The target is the ribosomal silencing factor RsfS from Pseudomonadota.

Target sequence: MATAETLRDLAISVLDEHKALDIKSIDVRKQTDITDYLIIASGTSDRHLRALADAVMACMREEGVKPIGKEGLTVGDWALVDLGDVVVHVMRPEVRDFYQLERLWGELPQLRGQNEGR

Starting nanobody, numbered sequentially rather than by an antibody scheme: QVQLVESGGGLVQPGGSLRLSCVASGFTFSSDYIVVMGWFRQAPGKEREGLSRIDIDGDGTTSYSDSVKGRFTISRDNAKNTVYLQMNSLKPEDTAVYYCARLRYSISTLRGYLYWGQGTQVTVSS

This is the structural model for those sequences.
Amino acid sequence: MATAETLRDLAISVLDEHKALDIKSIDVRKQTDITDYLIIASGTSDRHLRALADAVMACMREEGVKPIGKEGLTVGDWALVDLGDVVVHVMRPEVRDFYQLERLWGELPQLRGQNEGR
Amino acid sequence: QVQLVESGGGLVQPGGSLRLSCVASGFTFSSDYIVVMGWFRQAPGKEREGLSRIDIDGDGTTSYSDSVKGRFTISRDNAKNTVYLQMNSLKPEDTAVYYCARLRYSISTLRGYLYWGQGTQVTVSS
């Protein structure tokens, strides 16, 4: 059985091989039970984002890992690949900079509890 | 349904100012979402450029692209579900369609949902 760390490392390797930009891994085991690692990477175009997501899916099938799914969260801007113990976000750079997902997870306990009246 | 409606665009001379508004409606409140709003622009023949963003929750942390830092100011009025972009010292290269964006990220599902307005034209020309 592939460990979460094995899935993380495989996904990073595939993203790098297919020229993803600024690949980051965030250990979220202390913040959530939903997954163990988040991987965030950038792609240069709609086609590149789709290719990255497809490559991660194909790699997992070759390794005997059954991905939960793949989603286009905004066509051309953001794609998600759910591997269970790992969730991969591939995003256009301007969307990634807009949201700053890495900062969110670094500050999550404070952000989650701060504005209950929204 | 969900909507983002921009207003405040128009024609202005170099050195002038404009204030854009974006009203968000149709979004169901949930403490499960972290929400960010902000502004992008796209000029003819250019790629879309992110300009500024503001956290809708918490203390309203902001950030700016280098191209507008010091000239543009983002702010929010959460009671009206509105964000603003005050644009000062406008230059011809600021001519573009300006888009409001809202991102909702679910903490419990790890899914982000990004919504766009229709855009408002800003033209800086003598």

All structures and outcomes described here are computed from a structural model and, however plausible, remain unverified by experiment.

## Mutant 1: CDR1 and CDR3

The binder receives I to V at position 34, R to E at position 104 and G to P at position 112. Its I34 rests against target L104 and L111, R104 has no stable partner, and G112 grazes target L73 and W78. The predicted binding verdict is an improvement, and this mutant becomes the incumbent.

V34 keeps target L104, E104 stays unengaged, and P112 settles against target W78, H89 and Y99. Proline plausibly stiffens CDR3 while offering these aromatic rings a nonpolar surface, although its contribution is not isolated.

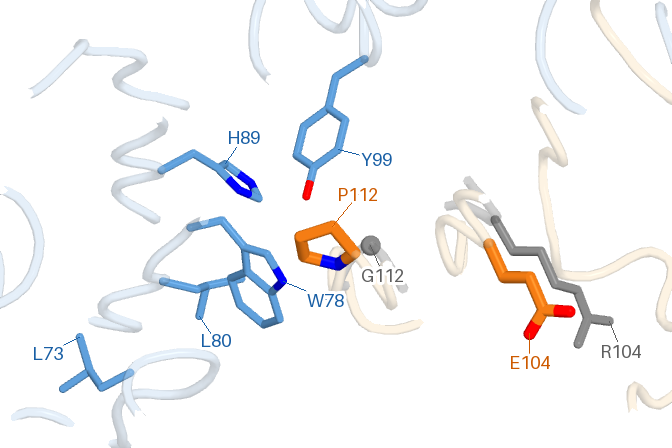
G to P at position 112 and R to E at position 104, with old side chains gray, new ones orange and target residues, including W78, H89 and Y99, blue. Only one of the repeated predictions is pictured each time, with dashes for its possible hydrogen bonds; some don't hold up in repeat predictions, and the text doesn't count them.

## Mutant 2: three CDR3 positions

The swaps are Y to W at position 105, I to W at position 107 and S to D at position 108. Binder Y105 lies against target L101, L104 and W105, while the other two only brush target I34. Against the target, the combination makes for a far worse predicted binder.

No reliable binding arrangement emerges. Two bulky indoles may crowd this hydrophobic patch, or aspartate may be costly beside it.

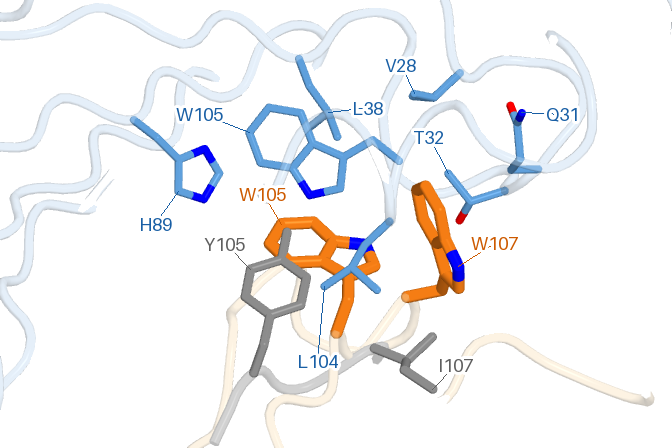
Y to W at position 105 and I to W at position 107, near target L38, L104 and W105.

## Mutant 3: two CDR2 charges

This mutant combines R to I at position 53 with D to A at position 57. Binder R53 contacts target F98 and Q100, hydrogen bonding to Q100 and the F98 backbone; D57 has no lasting contact. Predicted affinity sinks far below the incumbent's.

I53 retains only F98, the binder shifts, and its D55 loses a salt bridge to target R103. The lost hydrogen bonds probably outweigh any relief from removing a positive charge near R103.

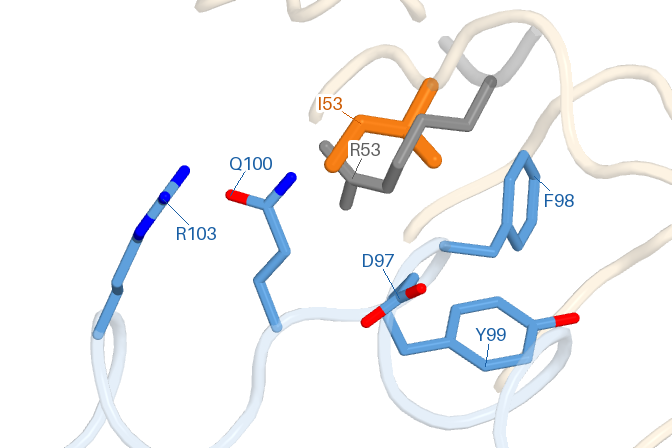
R to I at position 53, beside target F98, Q100 and R103.

## Mutant 4: position 111

The single swap is R to E at position 111, where the CDR3 arginine forms salt bridges with target E71 and D82 and leans on L80. The computed verdict is greatly worsened binding.

The mutant cannot be placed with confidence. Reversing the charge presumably replaces attraction to the acidic pair with repulsion.

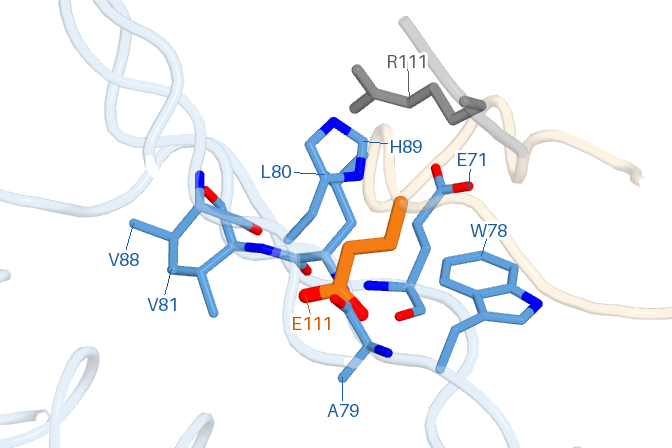
R to E at position 111, overlaid on the incumbent's pose near target E71 and L80.

## Mutant 5: positions 33, 103 and 104

The binder takes Y to L at position 33, L to S at position 103 and E to G at position 104. Only L103, in CDR3, consistently touches the target, at F98 and Y99. Together the swaps are expected to make a much poorer binder.

Its placement is uncertain. Serine may suit the aromatic pair badly, and glycine may loosen the loop.

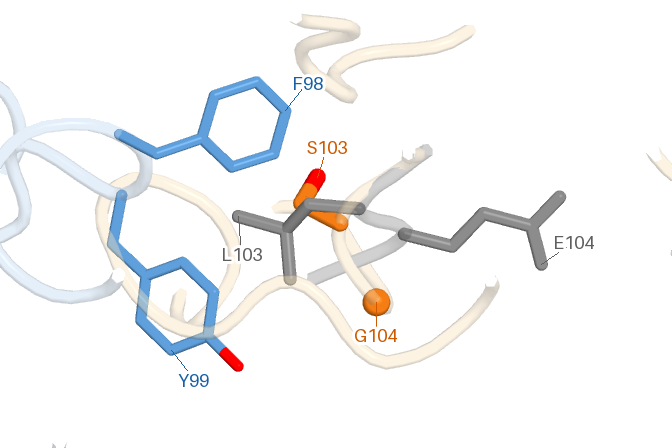
L to S at position 103 and E to G at position 104, overlaid on the incumbent's pose beside target F98 and Y99.

## Mutant 6: positions 38 and 111

Here G to K at position 38 accompanies R to S at position 111. Binder G38, in CDR1, skims target F98, while R111 pairs with target E71 and D82. Modelled affinity falls far below the incumbent's.

No dependable complex results. Serine cannot replace the salt bridges, and lysine may lack room beside F98; either could account for the loss.

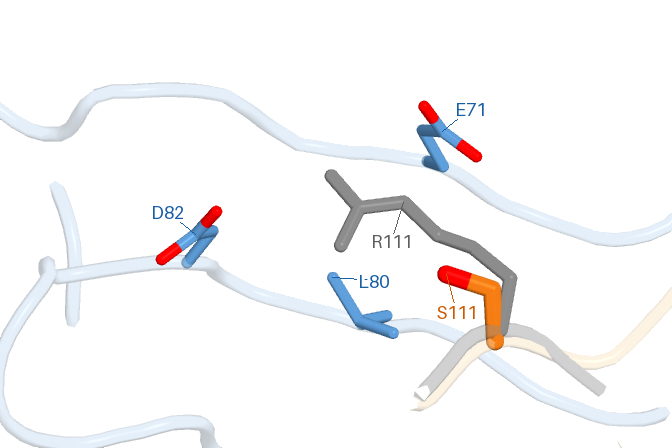
R to S at position 111, with target E71, L80 and D82.

## Mutant 7: positions 31, 34 and 112

S to P at position 31 joins two reversions, V to I at position 34 and P to G at position 112. Binder S31 is unengaged, V34 touches target L104, and P112 meets target W78, H89 and Y99. The predicted verdict is weaker binding.

Binder P31 stays unengaged and I34 keeps the same partner, but G112 merely grazes target L73 and W78. Although other binder residues gain aromatic contacts, the result supports a role for proline at 112.

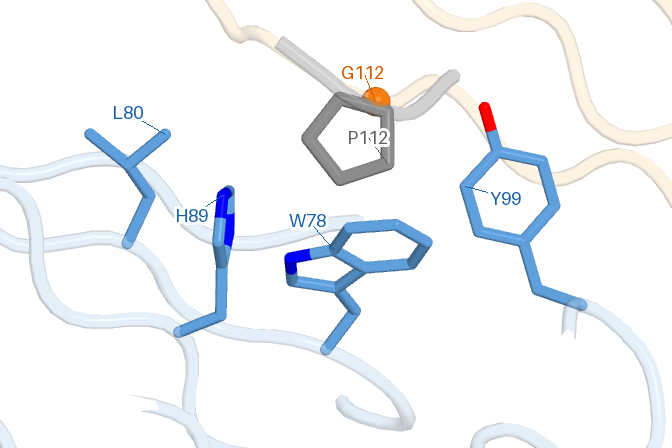
P to G at position 112, against target W78, H89 and Y99.

## Mutant 8: position 110

L to S at position 110 alters a CDR3 residue nestled among target I34, T35, V87 and W105. This swap alone makes for a far worse binder in the prediction.

The nanobody has no well-defined position on the target. A small hydroxyl side chain probably cannot fill the largely nonpolar pocket, which suggests that leucine acts as an anchor.

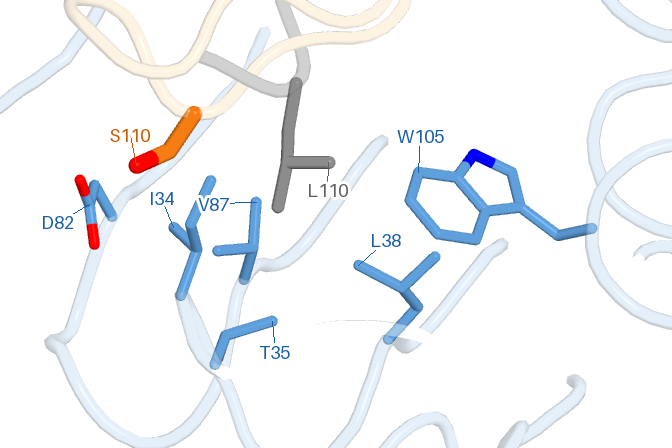
L to S at position 110, among target I34, T35, V87 and W105.

## Mutant 9: positions 105, 110 and 114

The swaps are Y to W at position 105, L to S at position 110 and L to I at position 114. Binder Y105 and L110 both adjoin target W105, and L114 contacts target D77, V95, F98 and Y99. Expected affinity drops far beneath the incumbent's.

No trustworthy arrangement appears. Serine at 110 is already damaging by itself, so little can be inferred about its companions.

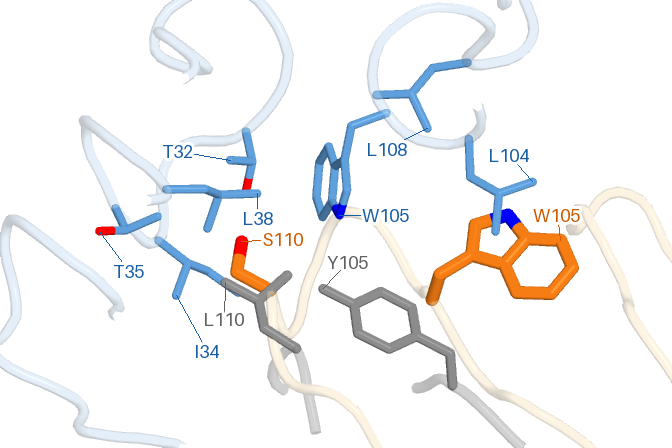
L to S at position 110 and Y to W at position 105, near target I34, T35 and W105.

## Mutant 10: position 36

V to A at position 36 shortens a CDR1 side chain that presses on target F98. The modelled verdict is improved binding, and the swap is carried forward.

A36 now scarcely reaches F98, while binder P112 gains target M91 and binder Y113 gains a backbone hydrogen bond to target Y99. Removing bulk apparently lets CDR3 seat more closely, so giving up one contact can benefit the wider interface.

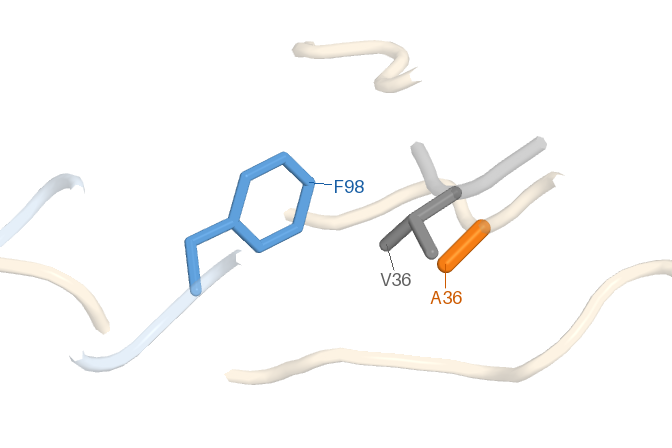
V to A at position 36, beside target F98.

## Mutant 11: positions 53 and 61

CDR2 receives R to I at position 53 and T to W at position 61. R53 engages target F98 and Q100, whereas T61 only brushes target R103. The pair makes for a worse predicted binder.

I53 touches target F98 and Y99, and W61 covers target Q100, R103 and L104 while hydrogen bonding to E107. However, the binder shifts, its R48 loses salt bridges to target D77 and E94, and its D55 and D59 approach the acidic E107. These polar costs seem to exceed the gain in packing.

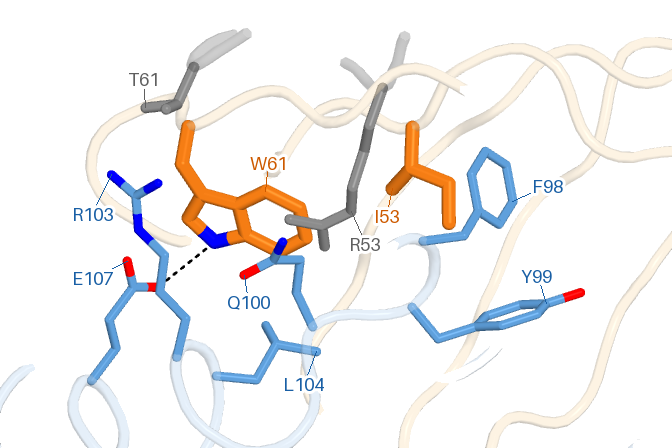
R to I at position 53 and T to W at position 61, with target F98, Q100, R103 and E107.

## Mutant 12: positions 103 and 106

CDR3 takes L to A at position 103 and S to D at position 106. L103 sits on target F98 and Y99, and S106 lacks a steady partner. Predicted affinity rises above the incumbent's, and both swaps are retained.

A103 keeps both aromatic contacts, and D106 remains free. Binder E104 gains a backbone hydrogen bond to target Y99, although P112 loses target H89. Alanine may let the backbone approach while remaining nonpolar, but a contribution from aspartate cannot be excluded.

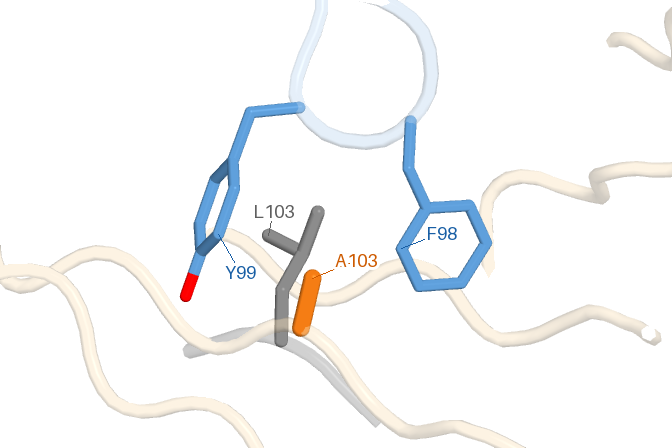
L to A at position 103, against target F98 and Y99.

## Mutant 13: position 33

Y to L at position 33 changes a CDR1 residue with no persistent target contact. The computed verdict is roughly steady binding, and the incumbent stays.

Leucine is equally unengaged. This suggests that the loss in mutant 5 arises at position 103 or 104, although the backgrounds differ.

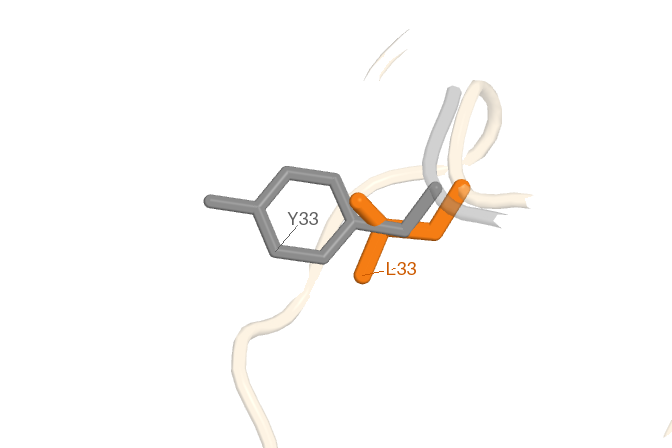
Y to L at position 33, with no target residue close enough to show.

## Mutant 14: position 103

A to F at position 103 enlarges the binder side chain facing target F98 and Y99. Against the target, this is predicted to make a worse binder.

F103 adds target V95, but binder A101 and L114 both lose F98. The ring probably props its neighbours away from the surface, consistent with a preference for a small nonpolar residue here.

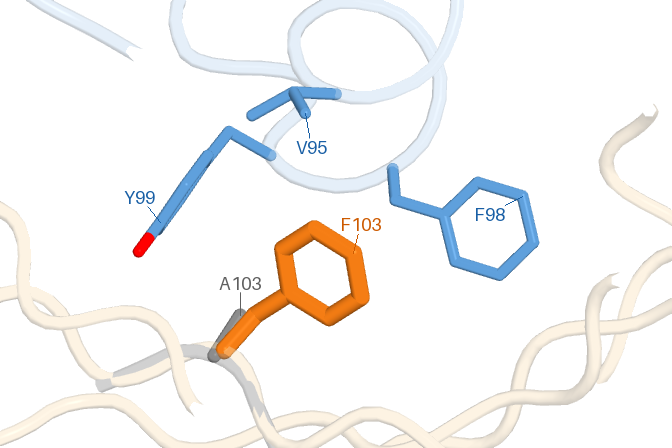
A to F at position 103, with target V95, F98 and Y99.

## Mutant 15: positions 102 and 112

R to L at position 102 is paired with P to F at position 112. Binder R102 grazes target F98, and P112 fits against target W78, M91 and Y99. The mutant's computed affinity sinks far below the incumbent's.

L102 makes no stable contact, while F112 keeps proline's partners and adds target V95. Binder E104 and Y113 lose their backbone hydrogen bonds to Y99, though V34 gains one. Proline may therefore matter for loop shape as well as packing, but the two swaps are not separated.

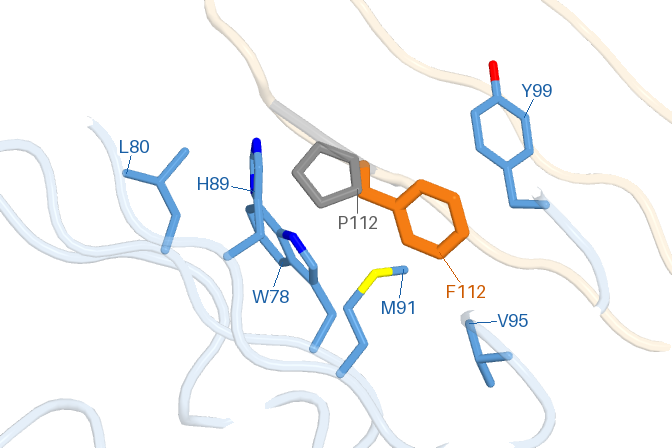
P to F at position 112, among target W78, M91, V95 and Y99.

## Mutant 16: positions 53 and 101

The swaps are R to S at position 53 and A to L at position 101. Binder R53 hydrogen bonds to the backbone of target F98 and Y99, and A101 abuts F98. The predicted verdict is sharply worsened binding.

Both new residues touch F98, but the hydrogen bonds disappear and binder L114 loses that ring. Serine is probably too short to replace arginine, and leucine may add crowding.

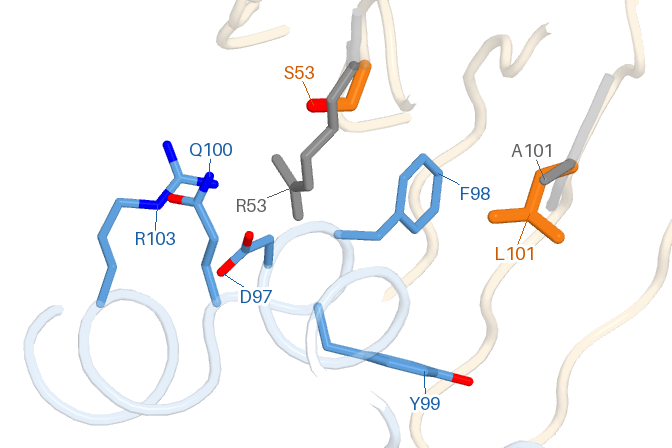
R to S at position 53 and A to L at position 101, near target F98, Y99 and Q100.

## Mutant 17: positions 53, 105 and 114

This mutant carries R to I at position 53, Y to F at position 105 and L to F at position 114. Binder R53 holds the target backbone, Y105 now hydrogen bonds to target H89, and L114 meets target D77, V95 and F98. The set makes for a much weaker modelled binder.

Its orientation is unresolved. Two swaps remove hydrogen-bonding groups and the third adds bulk, so several causes are plausible.

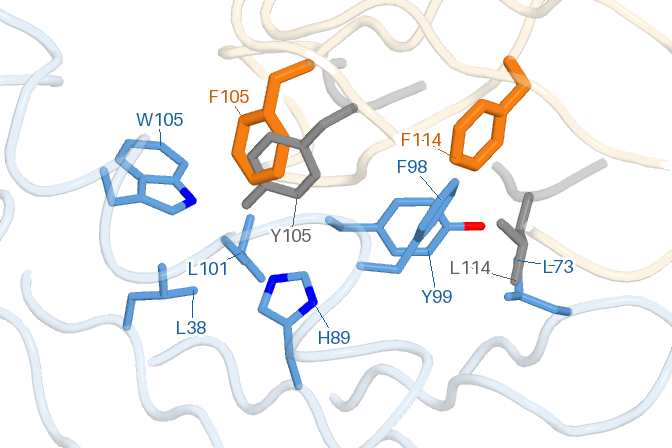
Y to F at position 105 and L to F at position 114, with target H89, F98 and Y99.

## Mutant 18: positions 53, 110 and 114

The binder receives R to H at position 53, L to Y at position 110 and L to R at position 114. The old residues respectively engage the target's F98 and Y99 backbone, its pocket around V87, and its surface around V95. Predicted affinity ends far below the incumbent's.

No convincing complex forms. Histidine may lack reach, tyrosine may overfill the pocket, and arginine may bring charge onto a partly nonpolar surface.

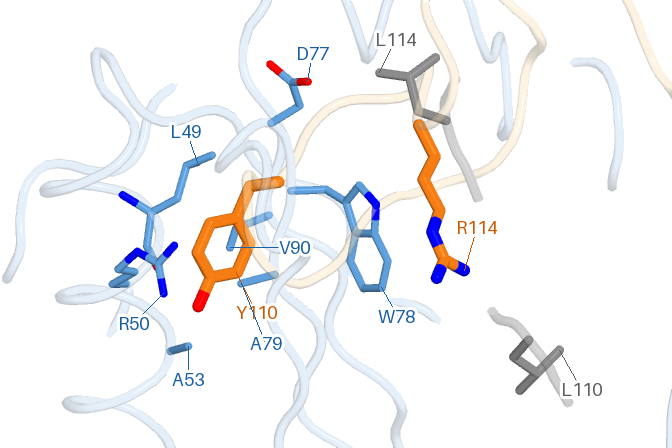
L to Y at position 110 and L to R at position 114, overlaid on the incumbent's pose with target R50, D77 and W78.

## What the target favors

The best design is mutant 12, which is predicted to bind far better than the starting nanobody. It carries V34, A36, A103, E104, D106 and P112.

Final sequence: QVQLVESGGGLVQPGGSLRLSCVASGFTFSSDYVVAMGWFRQAPGKEREGLSRIDIDGDGTTSYSDSVKGRFTISRDNAKNTVYLQMNSLKPEDTAVYYCARAEYDISTLRPYLYWGQGTQVTVSS

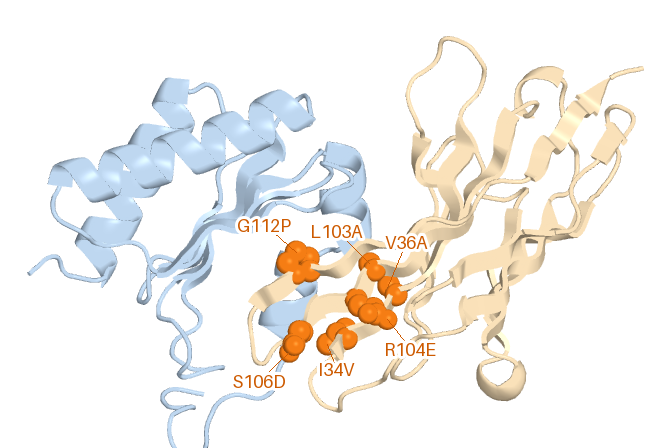
The final complex, with the target pale blue, the binder pale orange and side chains that differ from the start as orange spheres.

The predictions favor a binder that fits closely around target F98 and Y99. Small nonpolar residues at binder positions 36, 101 and 103, together with proline at 112, appear to let E104 and Y113 form backbone hydrogen bonds to Y99.

Around this centre, they favor arginine at 111 for target E71 and D82, and leucine at 110 for the pocket of target I34, T35, V87 and W105; single swaps support both. Combined swaps suggest keeping arginine at 53 for hydrogen bonds to the target backbone, tyrosine at 105 for target H89 and its hydrophobic neighbours, and leucine at 114 against target V95 and F98. Binder R48 and D55 supply further salt bridges, and framework F40 and W116 add contacts, although none of these four is varied.

The predictions disfavor reversing the charge at 111, placing a small polar residue at 110, shortening R53 and adding bulk beside target F98. A larger side chain that gains contacts of its own appears to be a poor trade when it displaces those of its neighbours.